# Nanobody mutations at the interface with a Vibrionales DNA uptake protein

Target, a DNA uptake protein from Vibrionales: MRTLYSTLLLSLLMFLSSTALADSPTKAELYDGIEVTVNINTATAEELSALLVGVGDKKAKDIVDYRTENGAFATADDLVSVKGIGEATVEKNRERIQL

Starting nanobody (VHH), numbered sequentially along the chain: QVQLQESGGGLVQAGGSLRLSCAASGNILSFYGLGWYRQAPGKERELVASITSGRVLIYADSVKGRFTISRDNAKNTVYLQMNSLKPEDTAVYYCAAASSGYGYSSYDLLLGFDYWGQGTQVTVSS

Modelled complex:
């Protein structure tokens, strides 16, 4: 009786621990079955960092600061004007970038 | 406090078009997300399209290129323009709104909708 309870509790704890530590899906996994576009002139820093591959919180904030100070981006390639964003990052996201 | 009223459903022949509207009470700018879901008989409710306050646009792959979501802040209204309709688009279409952007991922903002309309029937005949 008591051994069954202890085994059950340990199994439940191990199960809960595994599920509680699961990573967020990768950005590629987020796009399964849907098509997402991100307007780089209107999206929030939180949306940019969540949805643009290779763009974390700092780069997302820098995108917003850049467009606030310099005006709207005219093309997706204009993102390279933001420090830390190169052509590779633009190409990874080109299909989801909207203006 | 938040009420969503759909309109624009009906019967249409395959290849036709309909425009769904959803009038929201309250300031539409207070919502992080507005979206359209549909449910066909015997199926689970599925996302059709959504739009965030930052203009992140999400479409189900099955409707991309045929359906367009938009919003008109002056009319406090969100739209779904449905072109090239197919019999498999037959469903009840629900408008949905999310009051905040919280979820377990950024794109789940729109999947965590707090408010739902009563639905409008769209029937596409072959």
């Amino acid at each position: 009786m008591r051994t069954l309870y202890s085994t059950l509790l340990l199994s439940l704890l191990m199960f809960l621990s595994s599920t509680a530590l699961a990573d967020s899906p990768t950005k590629a996994e987020l796009y399964d079955g849907i098509e997402v576009t991100v307007n780089i002139n209107t999206a929030t820093a939180e949306e940019l960092s969540a949805l643009l591959v290779g763009v974390g919180d700092k780069k997302a904030k820098d995108i917003v600061d850049y467009r606030t100070e310099n005006g709207a981006f005219a093309t997706a390639d204009d993102l390279v004007s933001v420090k830390g964003i190169g052509e590779a990052t633009v190409e990874k996201n080109r299909e989801r970038i909207q203006l | 406090q938040v009420q969503l009223q759909e309109s624009g459903g009906g019967l249409v022949q395959a290849g036709g078009s309909l425009r769904l509207s959803c009038a929201a009470s309250g300031n539409i700018l207070s919502f992080y997300g507005l979206g359209w879901y549909r449910q066909a008989p015997g199926k689970e409710r599925e996302l059709v399209a959504s739009i965030t306050s930052g203009r992140v646009l999400i479409y189900a792959d099955s409707v991309k290129g045929r359906f367009t979501i938009s919003r008109d802040n002056a009319k406090n209204t969100v739209y779904l323009q449905m072109n090239s309709l197919k019999p498999e688009d037959t469903a009840v279409y629900y408008c949905a709104a999310a009051s905040s952007g919280y979820g377990y991922s950024s794109y789940d903002l729109l999947l965590g909708f707090d408010y739902w309309g009563q639905g409008t029937q769209v029937t596409v005949s072959s």

All structures and effects on binding described here were computed, and none was measured.

## CDR2 and position 107 of CDR3

The first design combined G54A, R55Y and I58Y in CDR2 of the starting nanobody, which served as the parent sequence. The backbone of Gly54 had hydrogen-bonded to target Thr42 and Ala43, Arg55 had rested on target Thr42, and Ile58 on target Ile34 and Val36. The combination was predicted to be strongly deleterious, and no reliable binding pose emerged. Added bulk may have crowded the interface, but no single mutation could be blamed.

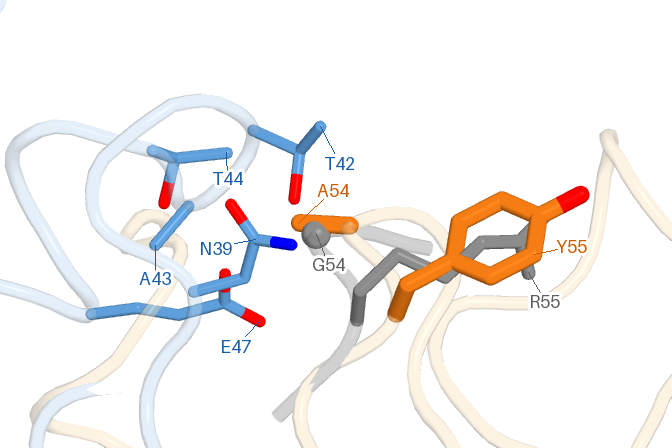
G54A and R55Y near target Thr42, Ala43 and Glu47, with old side chains in gray, new ones in orange and target residues in blue. Each close-up shows one of several predicted models, with close polar atoms joined by dashes; some don't hold up in repeat predictions, and the text doesn't count them.

In CDR3, Y107F removed the hydroxyl from a tyrosine that lay against target Leu30. The predicted effect was neutral, and the parent sequence was retained. Phenylalanine kept the contact, suggesting that the ring sufficed in this pose.

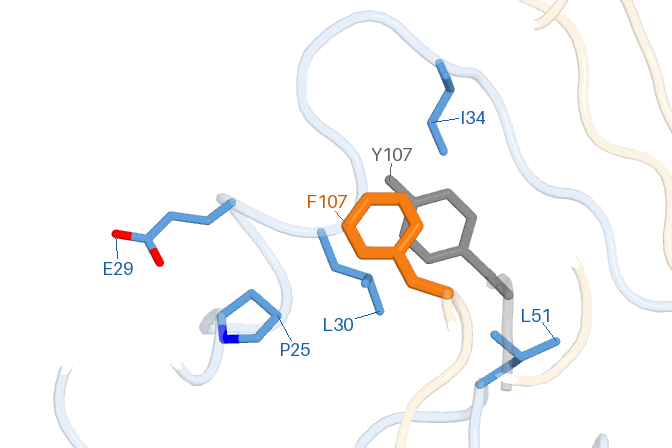
Y107F with target Pro25, Leu30 and Ile34.

G54R, L57F and Y59E changed CDR2 residues that bound through their backbones: Gly54 to the target's Thr42–Ala43 loop, and Leu57 and Tyr59 to Thr37 and Glu35 of a target strand. Together they were predicted to be severely deleterious, leaving the complex unresolved. Arginine may not have fitted in place of glycine, and the new glutamate may have repelled target Glu35.

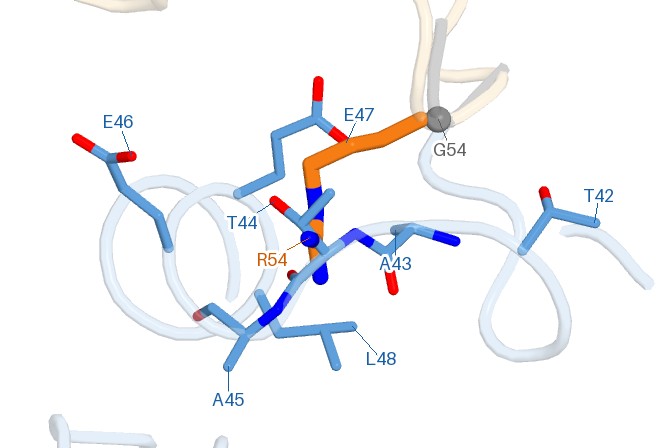
G54R with target Thr42, Ala43 and Glu47.

L57H tested one of those positions alone, where leucine had shared a backbone hydrogen bond with target Thr37. It too was predicted to be strongly deleterious, with no dependable pose. Histidine can make the same backbone bond, so the contacts did not explain the loss.

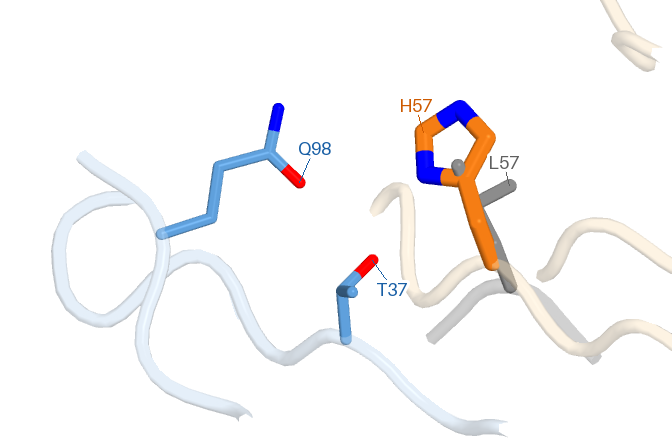
L57H with target Thr37 and Gln98.

Next door, V56M lengthened a side chain that sat against Glu47 and Leu51 of a target helix. The prediction was deleterious. The nanobody shifted, and its Met56 touched target Val36 and Leu51 but not Glu47. New contacts from binder Tyr107 to target Pro25 and from binder Leu110 to target Ile34 did not compensate. Compact valine probably fitted this site better.

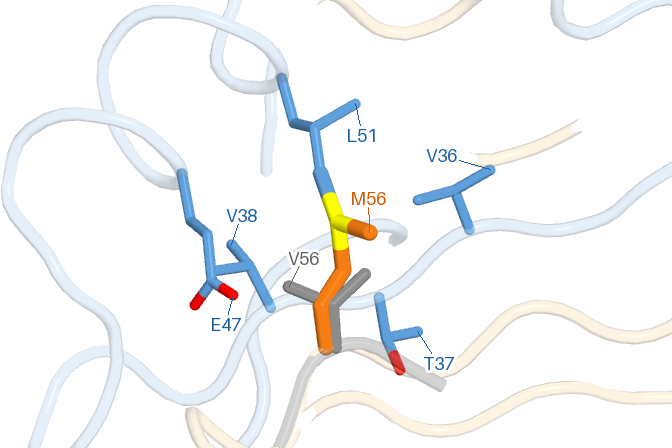
V56M with target Val36, Glu47 and Leu51.

## The target strand and neighboring loops

I58L and Y59M in CDR2 were paired with L110V in CDR3. Ile58 had contacted target Ile34 and Val36, Tyr59 had bonded to the backbone of target Glu35, and Leu110 had lacked a stable partner. This design was predicted to be strongly beneficial and became the parent sequence.

In the adjusted pose, binder Leu58 kept its contacts and also reached target Tyr31, as did binder Val110, while Met59 preserved the backbone bond. Framework Leu47 now lay against target Ile34, which framework Asp61 had left. Better hydrophobic packing was a plausible cause, although the mutations were not separated.

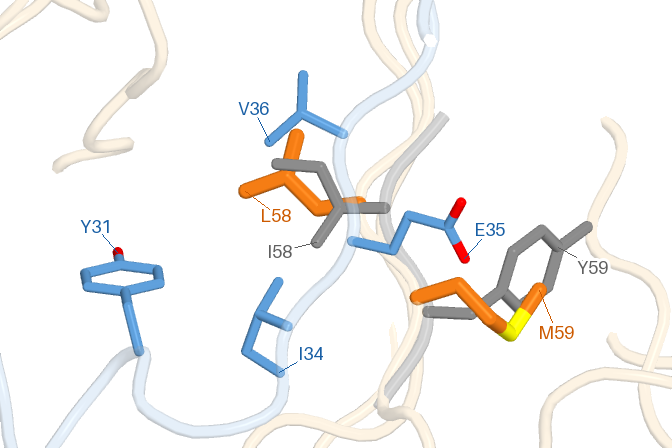
I58L and Y59M with target Tyr31, Ile34, Glu35 and Val36.

The next design carried T52N, G54F, M59H and Y102E. Binder Thr52 had hydrogen-bonded to target Glu47, Gly54 to the target loop and Met59 to the target strand, while Tyr102 in CDR3 had no lasting contact. A strongly deleterious effect was predicted, and the nanobody could not be placed with confidence. Every design that replaced Gly54 fared this way, hinting at little room there, though all carried other mutations.

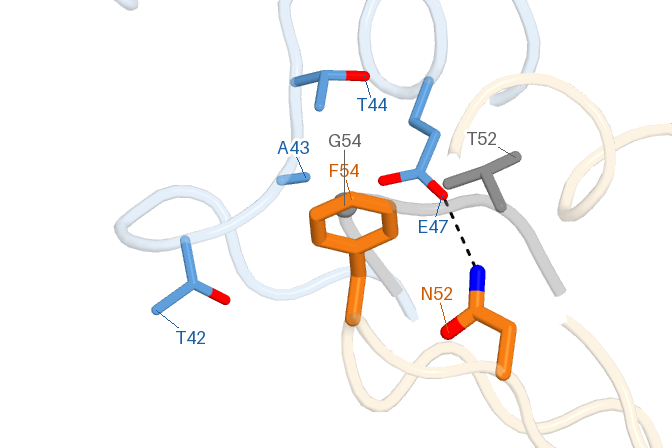
G54F and T52N with target Thr42, Ala43 and Glu47.

R55G, L57I, M59Y and S106G came next. Binder Arg55 had leaned on target Thr42, Leu57 and Met59 had paired with the target strand, and Ser106 had no steady partner. The set was predicted to be deleterious. The strand bonds survived a shift in pose, but Gly55 only grazed target Thr42 and its neighbors, and Gly106 found no partner. Lost packing or extra flexibility from the glycines may have been responsible.

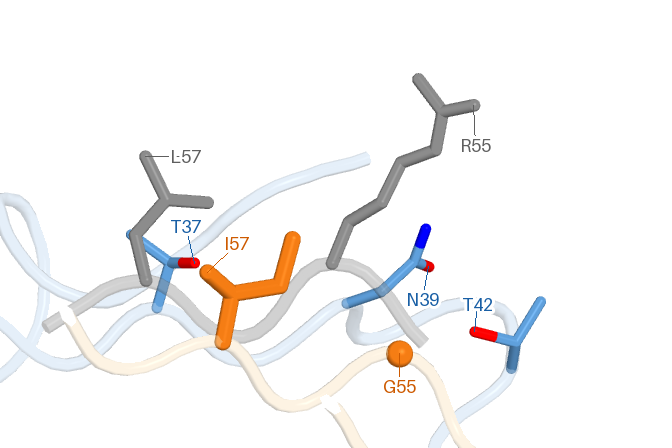
R55G and L57I with target Thr37, Asn39 and Thr42.

Another design joined T52D and L57G to Y104R and Y107R. Binder Thr52 and Leu57 had bonded to target Glu47 and Thr37, and Tyr104 had no stable contact. Binder Tyr107 by now touched target Val53 and made a backbone hydrogen bond to target Arg96. The outcome was predicted to be severely deleterious, without a credible pose. Aspartate beside target Glu47 could have been repelled, and glycine tends to destabilize strands.

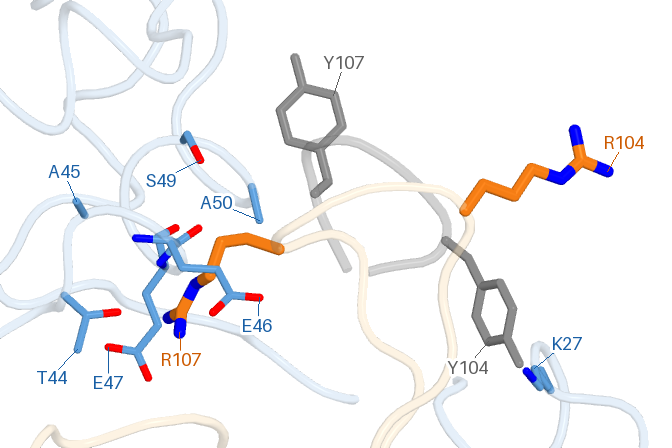
Y107R and Y104R with target Lys27, Glu46, Glu47 and Ala50.

L58K was combined with M59Y, S106L and L109I. Binder Leu58 had nestled against target Tyr31, Ile34 and Val36, and Met59 had bonded to target Glu35. Ser106 had no steady partner, and Leu109 only brushed target Tyr31 and Leu51. These mutations were predicted to be strongly deleterious and gave no reliable complex. A charge on the hydrophobic patch was one possible cause.

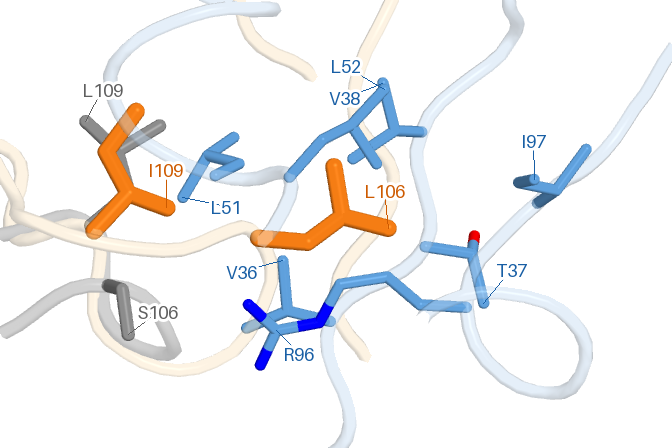
S106L and L109I with target Val36, Leu51 and Arg96.

## The CDR3 base and CDR2 side chains

F113I replaced a residue near the base of CDR3 that had no persistent target contact. It was predicted to be deleterious. Isoleucine made no such contact either, yet the pose moved, so any explanation had to be indirect. The phenylalanine may have supported the shape of the loop.

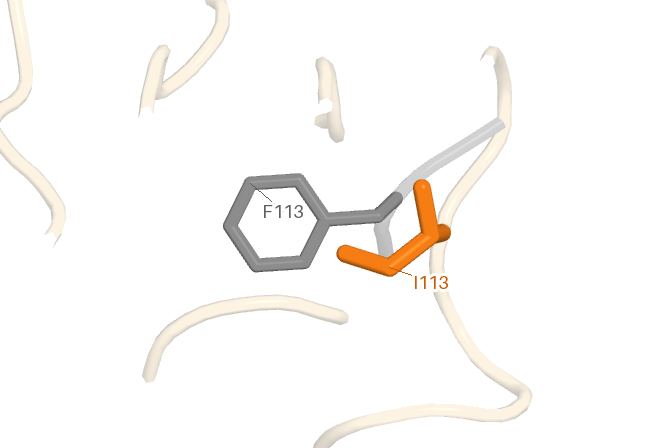
F113I, with no target residue close enough to be drawn.

L57I was then tried alone, at the position whose backbone bonded to target Thr37. Predicted to be beneficial, it was carried into the parent sequence. The bond remained as the pose adjusted. Isoleucine branches at its β-carbon and favors extended backbones, which may have steadied the strand pairing. Its earlier appearance in a deleterious set had thus been a poor guide to its own effect.

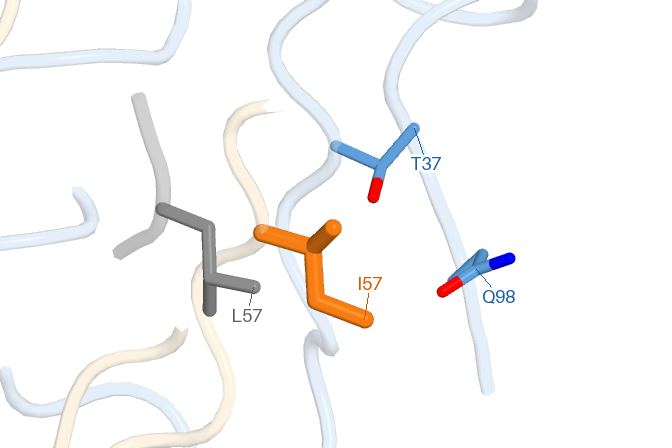
L57I with target Thr37 and Gln98.

R55Q removed the charge from the side chain resting on target Thr42. The result was predicted to be neutral, and it was not kept. Glutamine only skimmed target Thr37, Asn39 and Thr42, but in the shifted pose binder Ser105 hydrogen-bonded to target Lys27 and binder Val110 met target Leu30. The positive charge appeared dispensable.

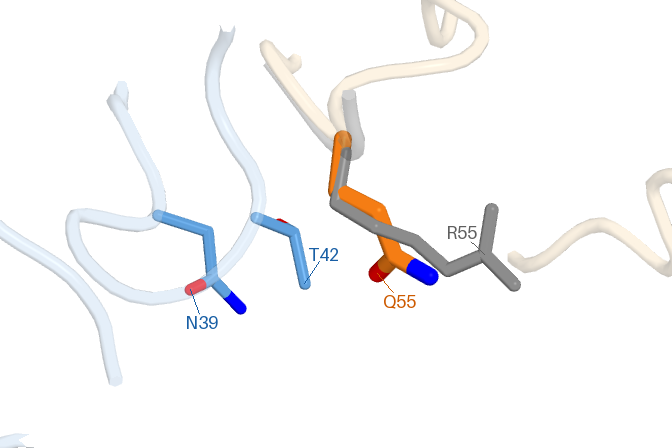
R55Q with target Asn39 and Thr42.

## CDR contacts around the target helices

Y32R in CDR1 accompanied I57H, D108E and L109V. Binder Tyr32 had both packed against and hydrogen-bonded to target Glu47, and Ile57 had paired with target Thr37. Binder Asp108 had rested on target Tyr31, while Leu109 lightly touched target Tyr31 and Leu51. The prediction was strongly deleterious.

The nanobody moved, its Arg32 held no steady contact, and its Glu108 left target Tyr31 and merely grazed Leu51. Binder His57 kept the backbone bond, Val109 met target Leu51, and Tyr104 reached target Glu47, Ala50 and Leu51. The lost contacts may have outweighed these gains, and histidine at 57 had already been poorly tolerated alone.

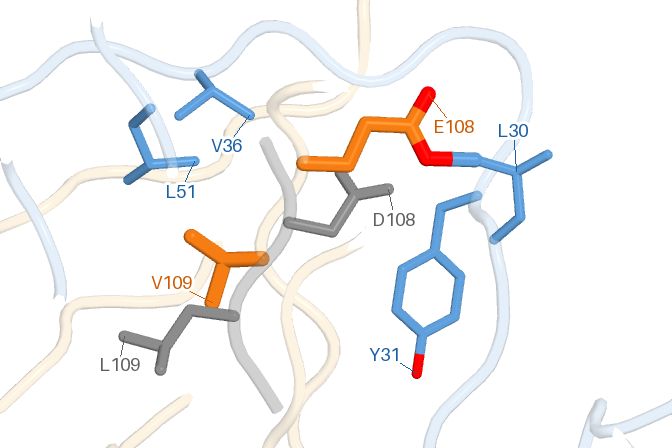
D108E and L109V with target Tyr31, Val36 and Leu51.

R55E, L58P and Y107D altered binder residues that had contacted, respectively, target Thr42, target Ile34 and Val36, and target Leu51, Leu52, Val53 and Arg96. They were predicted to be severely deleterious, and no trustworthy pose was found. Proline could have distorted the paired strand, and aspartate was a poor match for a largely hydrophobic surface.

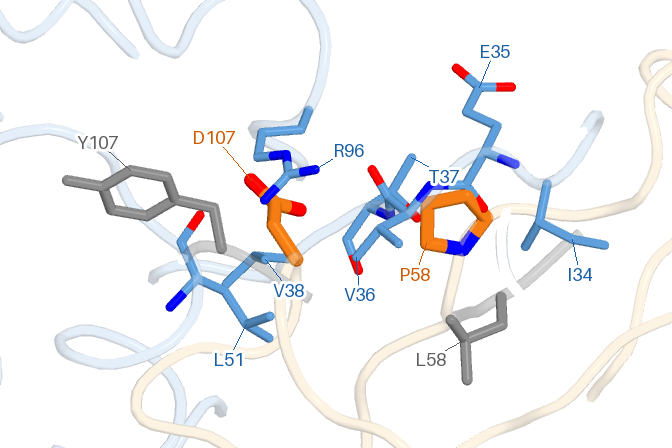
Y107D and L58P with target Ile34, Val36, Leu51 and Arg96.

R55G, L58R, Y104R and L109W formed the next design. Binder Arg55 had touched target Thr42 and Leu58 target Ile34 and Val36. Tyr104 had no steady partner, and Leu109 had only glancing contacts. The net effect was predicted to be deleterious.

Binder Trp109 spread over target Glu46, Glu47, Ala50 and Leu51, and Arg58 kept the leucine's partners, but Gly55 made only faint contact and Arg104 nothing stable. Binder Tyr107 left target Leu51, Leu52 and Val53 for Pro25. A large new contact may therefore have come at the cost of an existing one.

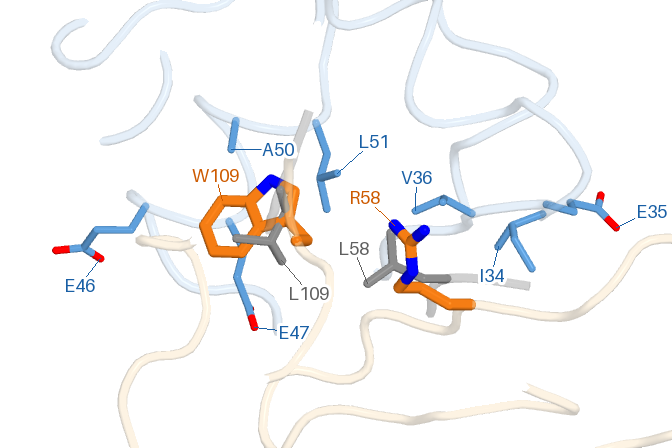
L58R and L109W with target Ile34, Val36, Glu47 and Leu51.

R55Q returned alongside Y104F, Y107R and D108N. Binder Arg55 had lain on target Thr42, Tyr104 had lacked a stable contact, and Asp108 had touched target Tyr31. Binder Tyr107 had covered target Leu51 to Val53, with a backbone bond to target Arg96. This combination was predicted to be beneficial and became the parent sequence.

After a shift in pose, binder Phe104 lay across target Glu46, Glu47, Ala50 and Leu51, and Gln55 added a hydrogen bond to target Asn39 while still touching Thr42. Binder Arg107 retained target Leu51, Val53 and Arg96, and Asn108 retained target Tyr31. The new helix packing may have helped, as might the added positive charge in CDR3 near an acidic surface, but neither was isolated.

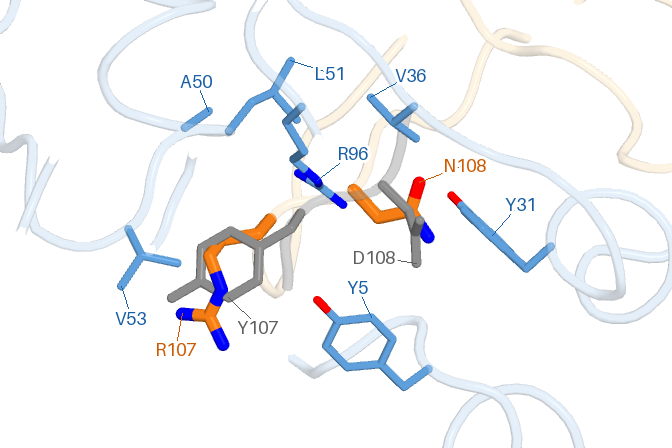
Y107R and D108N with target Tyr31, Leu51, Val53 and Arg96.

R107L then replaced the arginine that touched target Leu51 and Val53 and made the backbone bond to target Arg96. This mutation was predicted to be deleterious. The pose changed, leucine settled on target Leu30 instead, and binder Gln55 lost its bond to target Asn39. Since tyrosine had also occupied the Val53 site, reach may have mattered more than hydrophobicity alone.

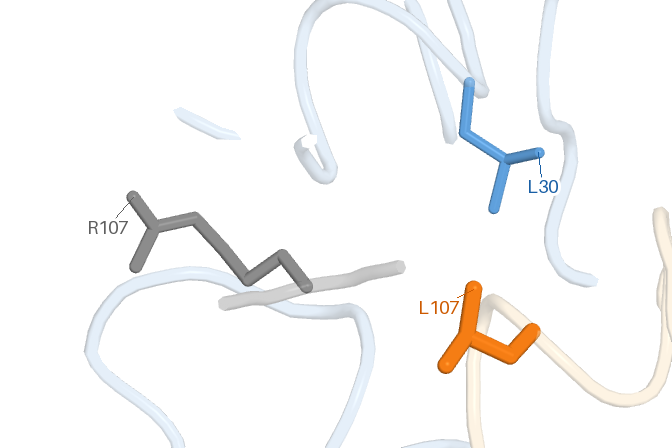
R107L with target Leu30.

V56L, I57M and S105L were tried together. Binder Val56 had sat against target Glu47 and Leu51, Ile57 had paired with target Thr37, and Ser105 had no steady contact. The design was predicted to be strongly deleterious.

Binder Leu56 added target Val38, Met57 kept its backbone bond, and Leu105 reached target Lys27 and Tyr31. However, the shifted nanobody lost the packing of its Tyr32 and the hydrogen bond of its Thr52 with target Glu47, as well as the bond from its Gly54 to target Ala43. As with V56M, a larger residue at 56 may have displaced CDR2.

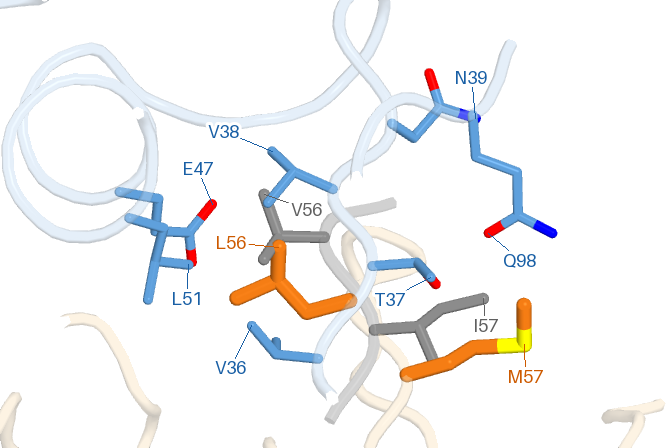
V56L and I57M with target Val38, Glu47 and Leu51.

## The interface as a whole

The best design carried R55Q, L57I, I58L, Y59M, Y104F, Y107R, D108N and L110V. Its interface was modelled with confidence, and it was predicted to bind far better than the starting nanobody.

Final sequence: QVQLQESGGGLVQAGGSLRLSCAASGNILSFYGLGWYRQAPGKERELVASITSGQVILMADSVKGRFTISRDNAKNTVYLQMNSLKPEDTAVYYCAAASSGYGFSSRNLVLGFDYWGQGTQVTVSS

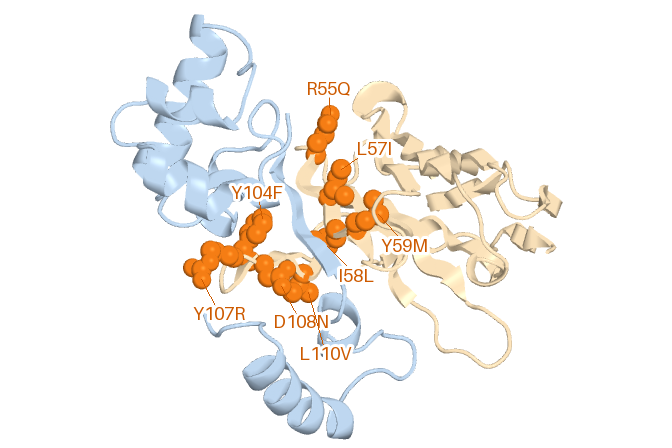
The final complex, with the target in pale blue, the binder in pale orange and side chains that differ from the start as orange spheres.

The predictions favored a CDR2 that paired with the target strand, through the backbones of binder Ile57 and Met59 at target Thr37 and Glu35. They favored β-branched isoleucine at 57, compact valine at 56 and an aliphatic residue at 58 over target Ile34 and Val36. Binder Gly54 and Gln55 held the target's Asn39–Ala43 region, while binder Tyr32 and Thr52 supplied hydroxyls to target Glu47.

In CDR3, the favored design placed an aromatic ring at 104 on the target helix, a long side chain at 107 against target Leu51 and Val53, and residues 108 to 110 around target Tyr31, with Phe113 retained behind them.

The predictions disfavored methionine at 56, histidine at 57, leucine at 107 and isoleucine at 113. With less certainty, because these changes came in groups, they also disfavored any replacement of Gly54, glycine at 55, charge or proline at 58, and acidic residues facing target Glu35 or Glu47.